The target was a YqcC-like domain-containing protein from Gammaproteobacteria, and the sequence used may represent a single domain of it.

Target sequence: MASHHQIESLLIDLEASLRNSGLWAAESPGAEALASTEPFAVDTMPLQGWLQFIFIPRMRVLLEAGAPMPANCAVLPVAQEAFDSVNRDLFAVIASLDKLISEA

Starting minibinder, 67 residues: NNSKNYFFEYLQMSLEEFAEFRKIIRAGKNGMSKEKFIESLRKFRSEIKDEEIKEFIQELIEQIKRQ

The site centred on a helical stretch of the target bearing Phe55, Arg58, Val61, Leu62 and Glu64. It was flanked by the segment from Ala31 to Phe40 and by the loop from Gly66 to Ala74. The binder met this surface with helices 1, 2 and 4. All structures and binding outcomes described here came from computation, and none was measured. Each variant was made from the running best, initially the starting design, and compared with it.

The first variant, F18E, replaced a phenylalanine on binder helix 2 that lay against target Arg58 and Val61. It ranked about the same and was not kept. Glu18 still touched Arg58 but no longer reached Val61. A negative charge near the arginine may have offset the lost nonpolar contact.

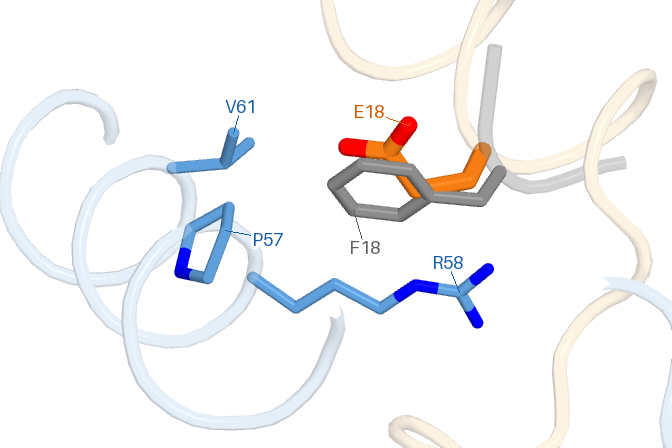
F18E beside target Pro57, Arg58 and Val61, with the old side chain in gray, the new one in orange and target residues in blue. These views use one predicted model apiece and draw its polar contacts as dashes; the text goes by what most predictions agree on, which may be fewer bonds.

L15Y+L60V changed two binder leucines: Leu15 on helix 2, which touched target Ala31, Leu34 and Ala35, and Leu60 on helix 4, which touched target Ala67. The ranking was essentially unchanged, so the starting design stayed. Tyr15 contacted only Leu34, while Val60 just grazed Ala67 and Pro68. These outlying contacts seemed to allow some variation in side-chain size.

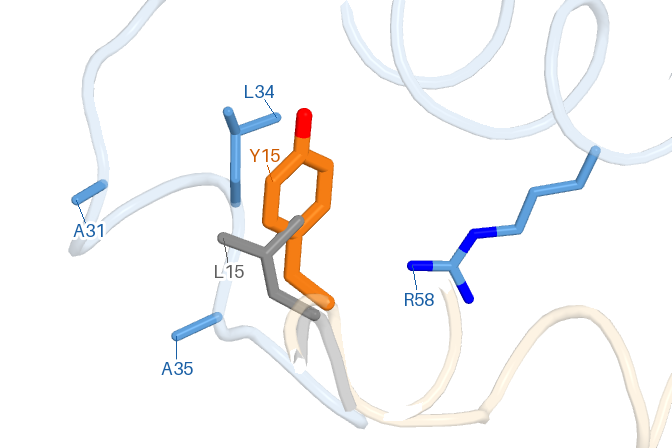
L15Y with target Ala31, Leu34, Ala35 and Arg58.

M13D altered the binder loop between helices 1 and 2, where the Met13 backbone formed a hydrogen bond with target Arg58. This variant ranked far worse, and the binder could not be placed reliably on the target. Although the original bond used only the backbone, the methionine side chain may have helped shape the loop that presented it.

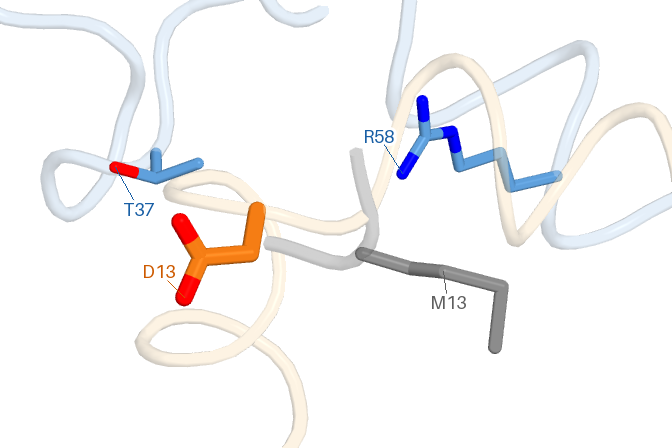
M13D, with the variant laid onto the earlier design's pose, near target Thr37 and Arg58.

R22Y put tyrosine on binder helix 2 in place of an arginine that rested on target Val61. It ranked far worse. No dependable binding arrangement emerged, so the contacts offered no explanation. Possibly a rigid ring fitted poorly where the flexible, charged arginine had been.

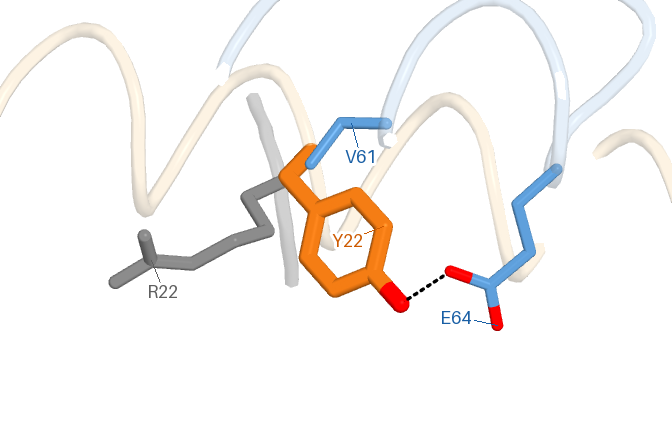
R22Y alongside target Val61 and Glu64.

With F18M, the binder ring that touched target Arg58 and Val61 became a flexible, nonpolar methionine. The variant ranked worse, and its position on the target was uncertain. Since glutamate had been tolerated here, neither loss of the ring nor a simple need for hydrophobicity accounted for the result.

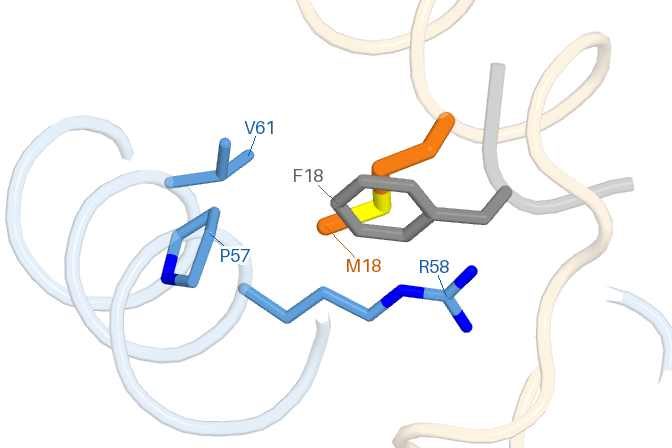
F18M with target Pro57, Arg58 and Val61.

F8M made the same exchange on binder helix 1, where Phe8 leaned on target Phe40. It ranked far better and became the running best. Met8 touched both Pro39 and Phe40, and binder Gln12 gained a hydrogen bond to the backbone of target Thr37. The unbranched methionine probably followed the contour of this target loop more closely than the ring had, letting the helix settle against it.

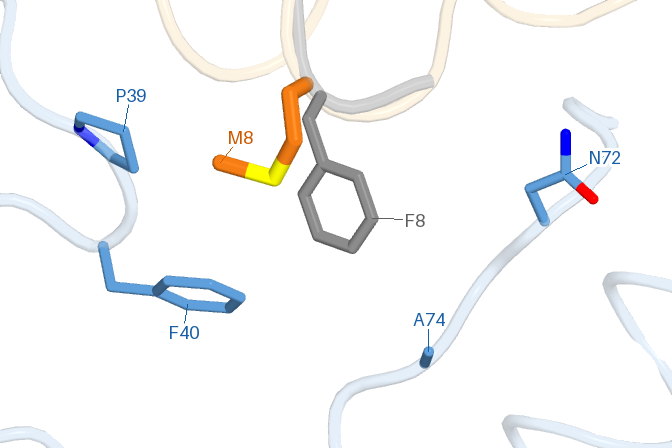
F8M among target Pro39, Phe40, Asn72 and Ala74.

On the F8M background, E59R reversed the charge of a binder helix 4 residue that touched target Pro68. The result ranked far worse. Arg59 hardly reached Pro68, binder Phe56 lost its contact with that proline, and binder Tyr6 lost the hydrogen bond it made to the Pro68 backbone in the running best. The longer, positive side chain appeared to disturb the fit all around this part of the target loop.

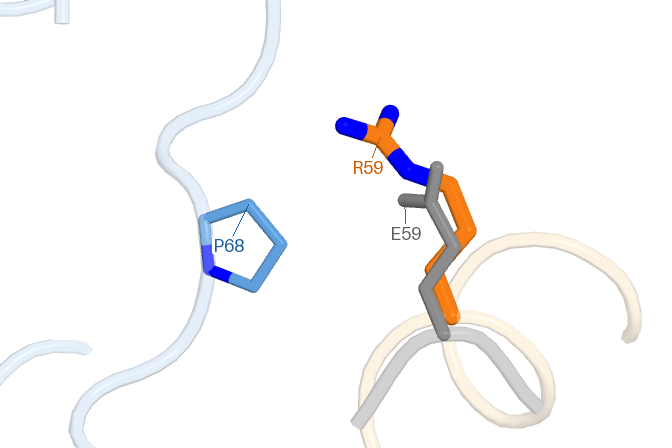
E59R next to target Pro68.

F56E introduced an acid on binder helix 4, where Phe56 sat against target Leu62, Ala67 and Pro68. It ranked far worse, with no trustworthy placement of the binder. Burying a carboxylate against this nonpolar patch would probably have cost hydration without supplying a charged partner.

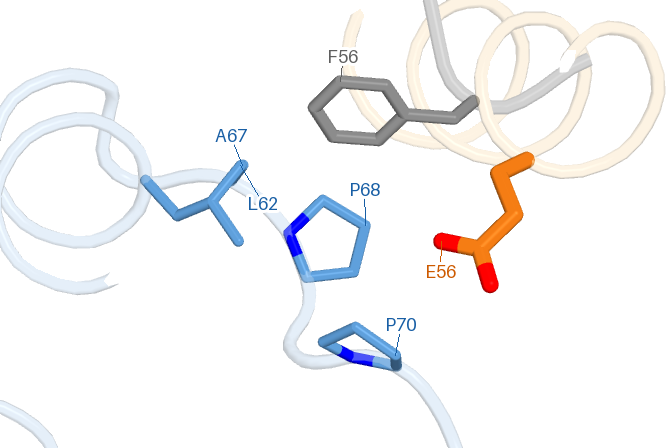
F56E with target Leu62, Ala67, Pro68 and Pro70.

F56A cut the same binder side chain, with its contacts to target Leu62, Ala67 and Pro68, down to a methyl group. The variant ranked far worse. Ala56 made no consistent contact with the target. Binder Tyr6 lost its hold on target Pro68 and Pro70, and binder Phe7 left target Val75, although the binder Tyr10 backbone gained a hydrogen bond to target Arg58. Being nonpolar was apparently insufficient at position 56 without the bulk to fill the space.

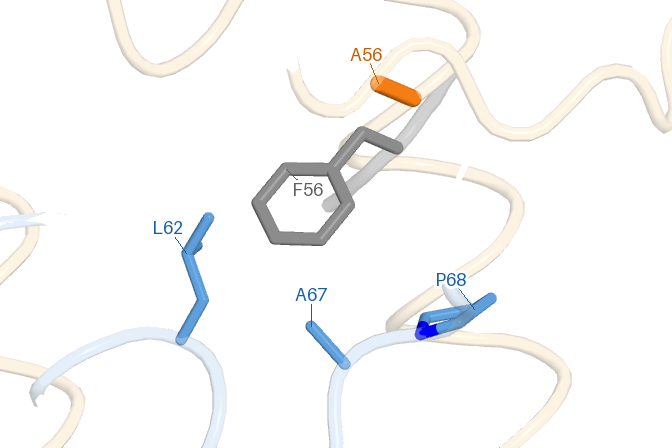
F56A facing target Leu62, Ala67 and Pro68.

L15D+E59D placed aspartate at binder Leu15, then touching target Leu34 and Ala35, and at binder Glu59, touching target Pro68. The pair ranked far worse. Asp15 traded the nonpolar contacts for a salt bridge with target Arg58, and Asp59 only brushed Pro68. Binder Tyr6 lost its interactions with target Pro68 and Pro70, and binder Gln12 its bond to target Thr37. The salt bridge seemingly could not repay losses on both flanks, though the two substitutions were not tested separately.

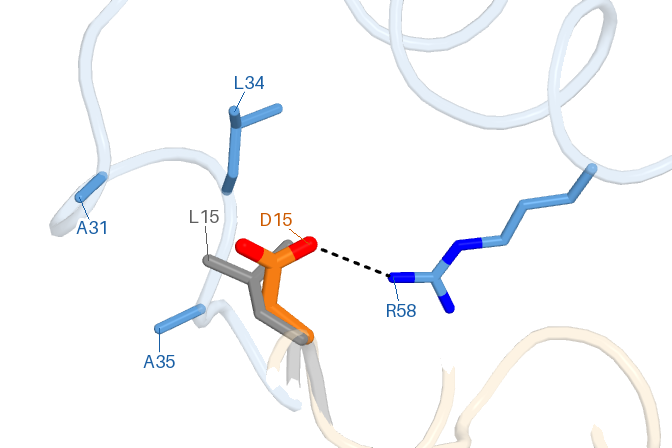
L15D near target Ala31, Leu34, Ala35 and Arg58.

Y10F+Q12F set two phenylalanines on binder helix 1. Tyr10 had touched target Arg58 and Leu62 and hydrogen-bonded to the Arg58 backbone, while Gln12 had touched target Glu38 and Pro39 and bonded to the Thr37 backbone. Together they ranked far worse. Phe10 kept Leu62 and bonded to Arg58 through its own backbone, and Phe12 kept only Pro39. Binder Tyr6, Phe7 and Met8 also lost interactions. Removing side-chain hydrogen bonds may have loosened the helix, but neither substitution could be singled out.

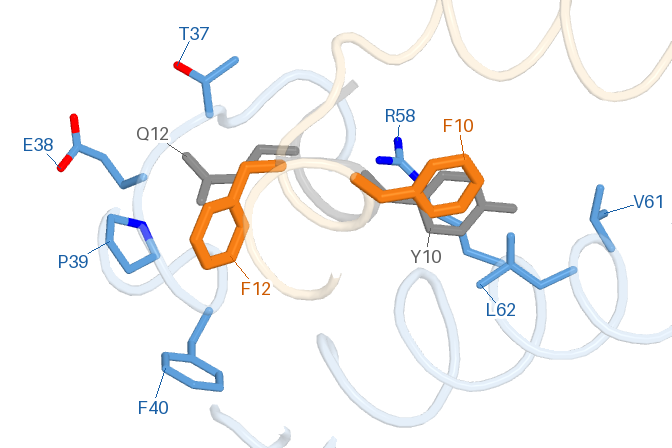
Y10F+Q12F with target Thr37 through Phe40, Arg58, Val61 and Leu62.

F56Y added a hydroxyl to the binder ring that lay on target Leu62, Ala67 and Pro68. It ranked worse. Tyr56 made only glancing contact with target Leu62 and Pro70, and the interface rearranged. Among the changes, binder Phe7 gained a backbone hydrogen bond with target Ala71, while binder Tyr6 lost its bond to Pro68. Taken with the glutamate and alanine results, this suggested a space suited to a large, wholly nonpolar side chain.

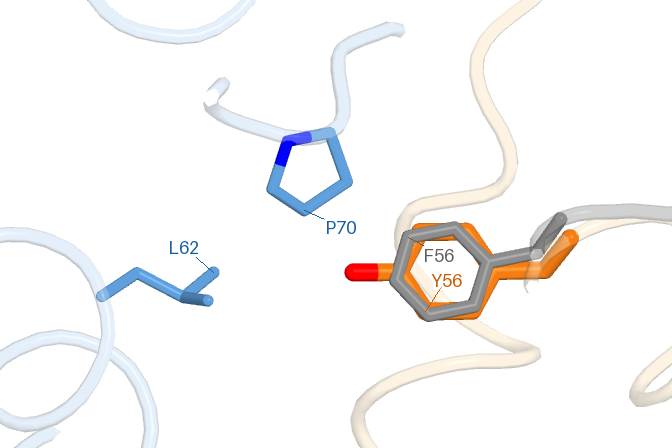
F56Y, with the old binder laid onto the new pose, beside target Leu62 and Pro70.

L15V+R22F changed binder helix 2 where Leu15 met target Leu34 and Ala35 and where Arg22 met target Val61. This combination ranked far worse and gave no well-defined complex. The result echoed R22Y, consistent with a ring being unwelcome at position 22, but the shorter, less helix-friendly valine could also have contributed.

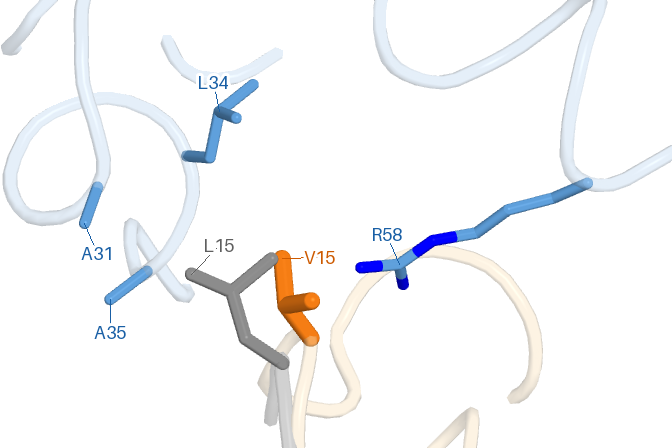
L15V with target Ala31, Leu34, Ala35 and Arg58.

M13S put a small polar residue at the binder loop position whose backbone bonded to target Arg58. It ranked far worse. Ser13 retained that bond and added a side-chain hydrogen bond to Arg58, yet binder Phe7, Gln12 and Ile25 lost interactions with target Val75, Thr37 and Val61, respectively. As with M13D, a plausible reading was that methionine supported the binder's own shape, which mattered more than an extra local bond.

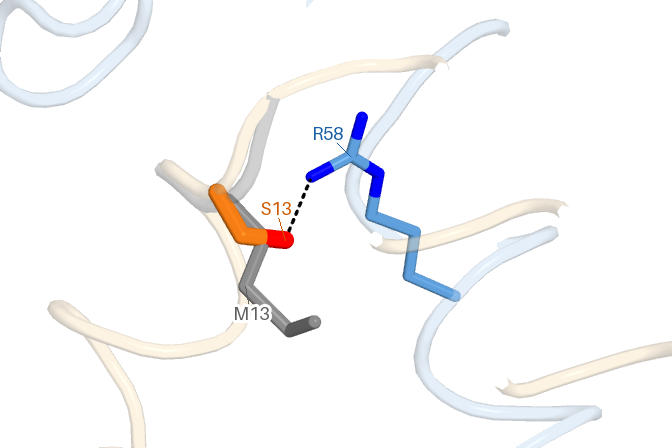
M13S beside target Arg58.

F7N+K29M replaced binder Phe7 on helix 1, nestled among target Phe55, Pro70, Cys73 and Val75, and binder Lys29 on helix 2, which touched target Glu64. The variant ranked far worse, and its binding geometry was unresolved. Losing the ring from a hydrophobic cluster seemed the likelier cause, although neither substitution was tried alone.

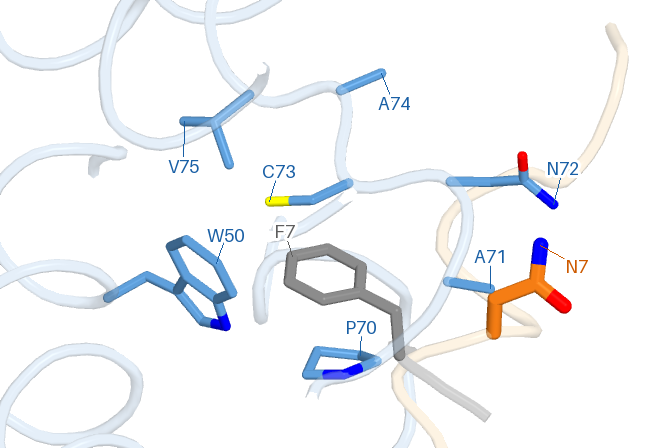
F7N with target Trp50 and Pro70 through Val75.

R26K exchanged one basic residue for another on binder helix 2, where Arg26 formed a salt bridge with target Glu64. It ranked about level with the running best and was not carried forward. Lys26 preserved the salt bridge, and binder Lys29 picked up a contact with target Ala65. Either positive side chain appeared able to serve here.

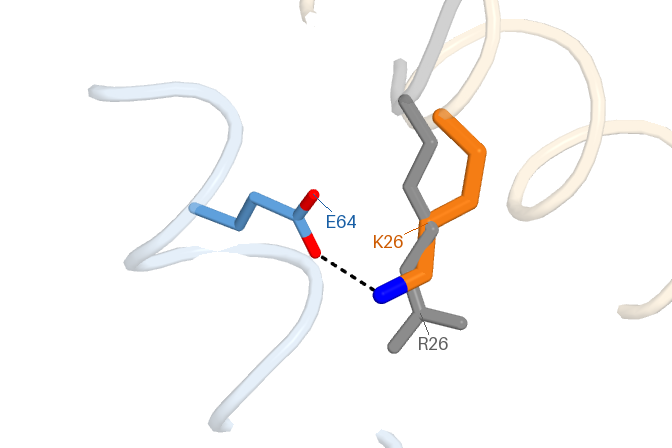
R26K opposite target Glu64.

F18D+E59I altered binder Phe18, which touched target Arg58 and Val61, and binder Glu59, which touched target Pro68. The two together ranked worse. Asp18 formed a salt bridge with Arg58 but gave up Val61, and Ile59 scarcely met Pro68. Every replacement of Glu59 had thinned that proline contact, which may have mattered here too, though an effect of Asp18 could not be excluded.

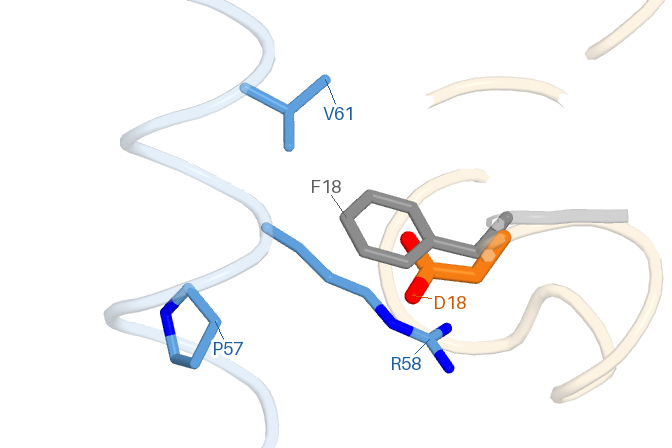
F18D near target Pro57, Arg58 and Val61.

K4R+Q12S changed both ends of the binder's helix 1 region. Lys4, in the preceding loop, shared a backbone-to-backbone hydrogen bond with target Ala71, and Gln12 bonded to the target Thr37 backbone while touching Glu38 and Pro39. The variant ranked better and became the running best. Arg4 kept the Ala71 bond, lay against that residue, and added hydrogen bonds to the backbones of target Met69 and Ser102. Ser12 simply touched Thr37. Binder Tyr6 gained contacts with target Leu62 and Met69, and the binder Phe7 backbone bonded to target Asn72. Arginine's branched, donor-rich tip may have anchored this end of the binder, but the gain could be assigned only to the pair.

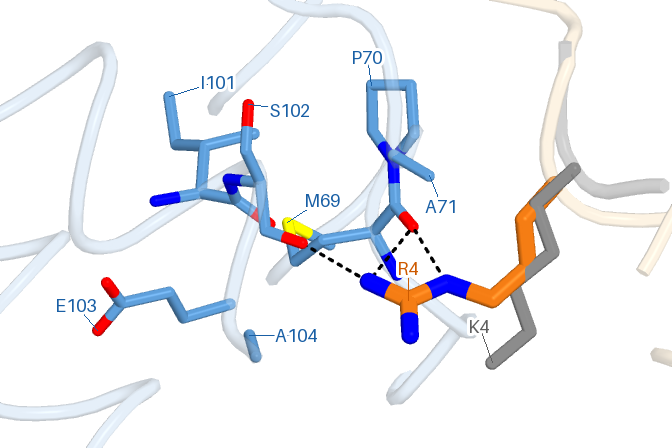
K4R with target Met69 through Ala71 and Ile101 through Ala104.

Y10F+R22K was built on that design. Binder Tyr10 had touched target Arg58 and Leu62 and bonded to the Arg58 backbone, and binder Arg22 had touched target Val61. It ranked worse. Phe10 and Lys22 kept the packing contacts, but Phe10 now bonded to Arg58 through its own backbone, and binder Leu11 lost target Met59. Both variants containing Y10F had fallen behind, hinting that the hydroxyl was useful, though each carried a second substitution.

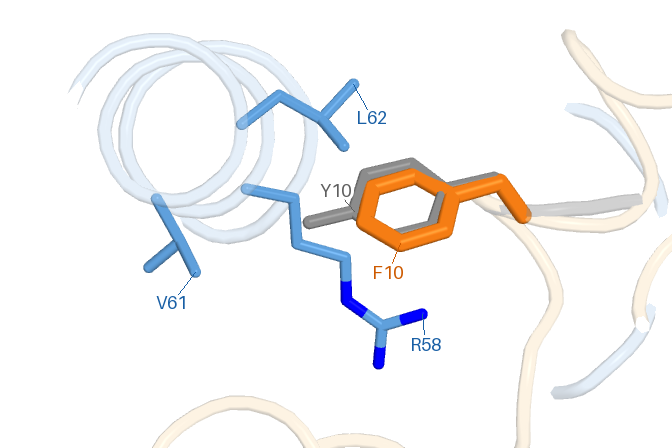
Y10F with target Arg58, Val61 and Leu62.

The best design overall was K4R+F8M+Q12S. It ranked far better than the starting design, and its interface was predicted with confidence.

Final sequence: NNSRNYFMEYLSMSLEEFAEFRKIIRAGKNGMSKEKFIESLRKFRSEIKDEEIKEFIQELIEQIKRQ

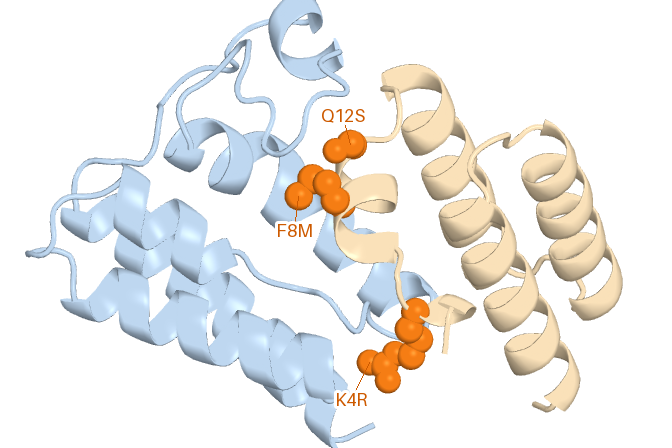
The whole final complex, with the target in pale blue, the binder in pale orange and the side chains changed by K4R+F8M+Q12S as orange spheres.

The predictions favored a binder that covered the target's nonpolar patches and hydrogen-bonded to the backbone around them. On binder helix 1, Phe7 and Leu11 supplied hydrophobic bulk around target Phe55, while Tyr6 and Tyr10 combined ring contacts with bonds to the target backbone. The clearest single gain came from flexible methionine at binder position 8, against target Pro39 and Phe40. Arginine at binder position 4 and serine at 12 were favored as a pair. Elsewhere on the binder, the predictions preferred methionine at 13 and phenylalanine at 56, and accepted either arginine or lysine at 26 opposite target Glu64. They also leaned toward keeping binder Arg22 by target Val61 and binder Glu59 near target Pro68, while binder positions 15, 18 and 60 tolerated certain changes.

The predictions disfavored short polar residues at binder position 13, a small, charged or hydroxyl-bearing residue at 56, an aromatic ring at 22 and arginine at 59. Paired substitutions also cautioned against removing the binder's Phe7 ring or Tyr10 hydroxyl. New salt bridges or hydrogen bonds to target Arg58 did not improve predicted binding when packing was lost elsewhere.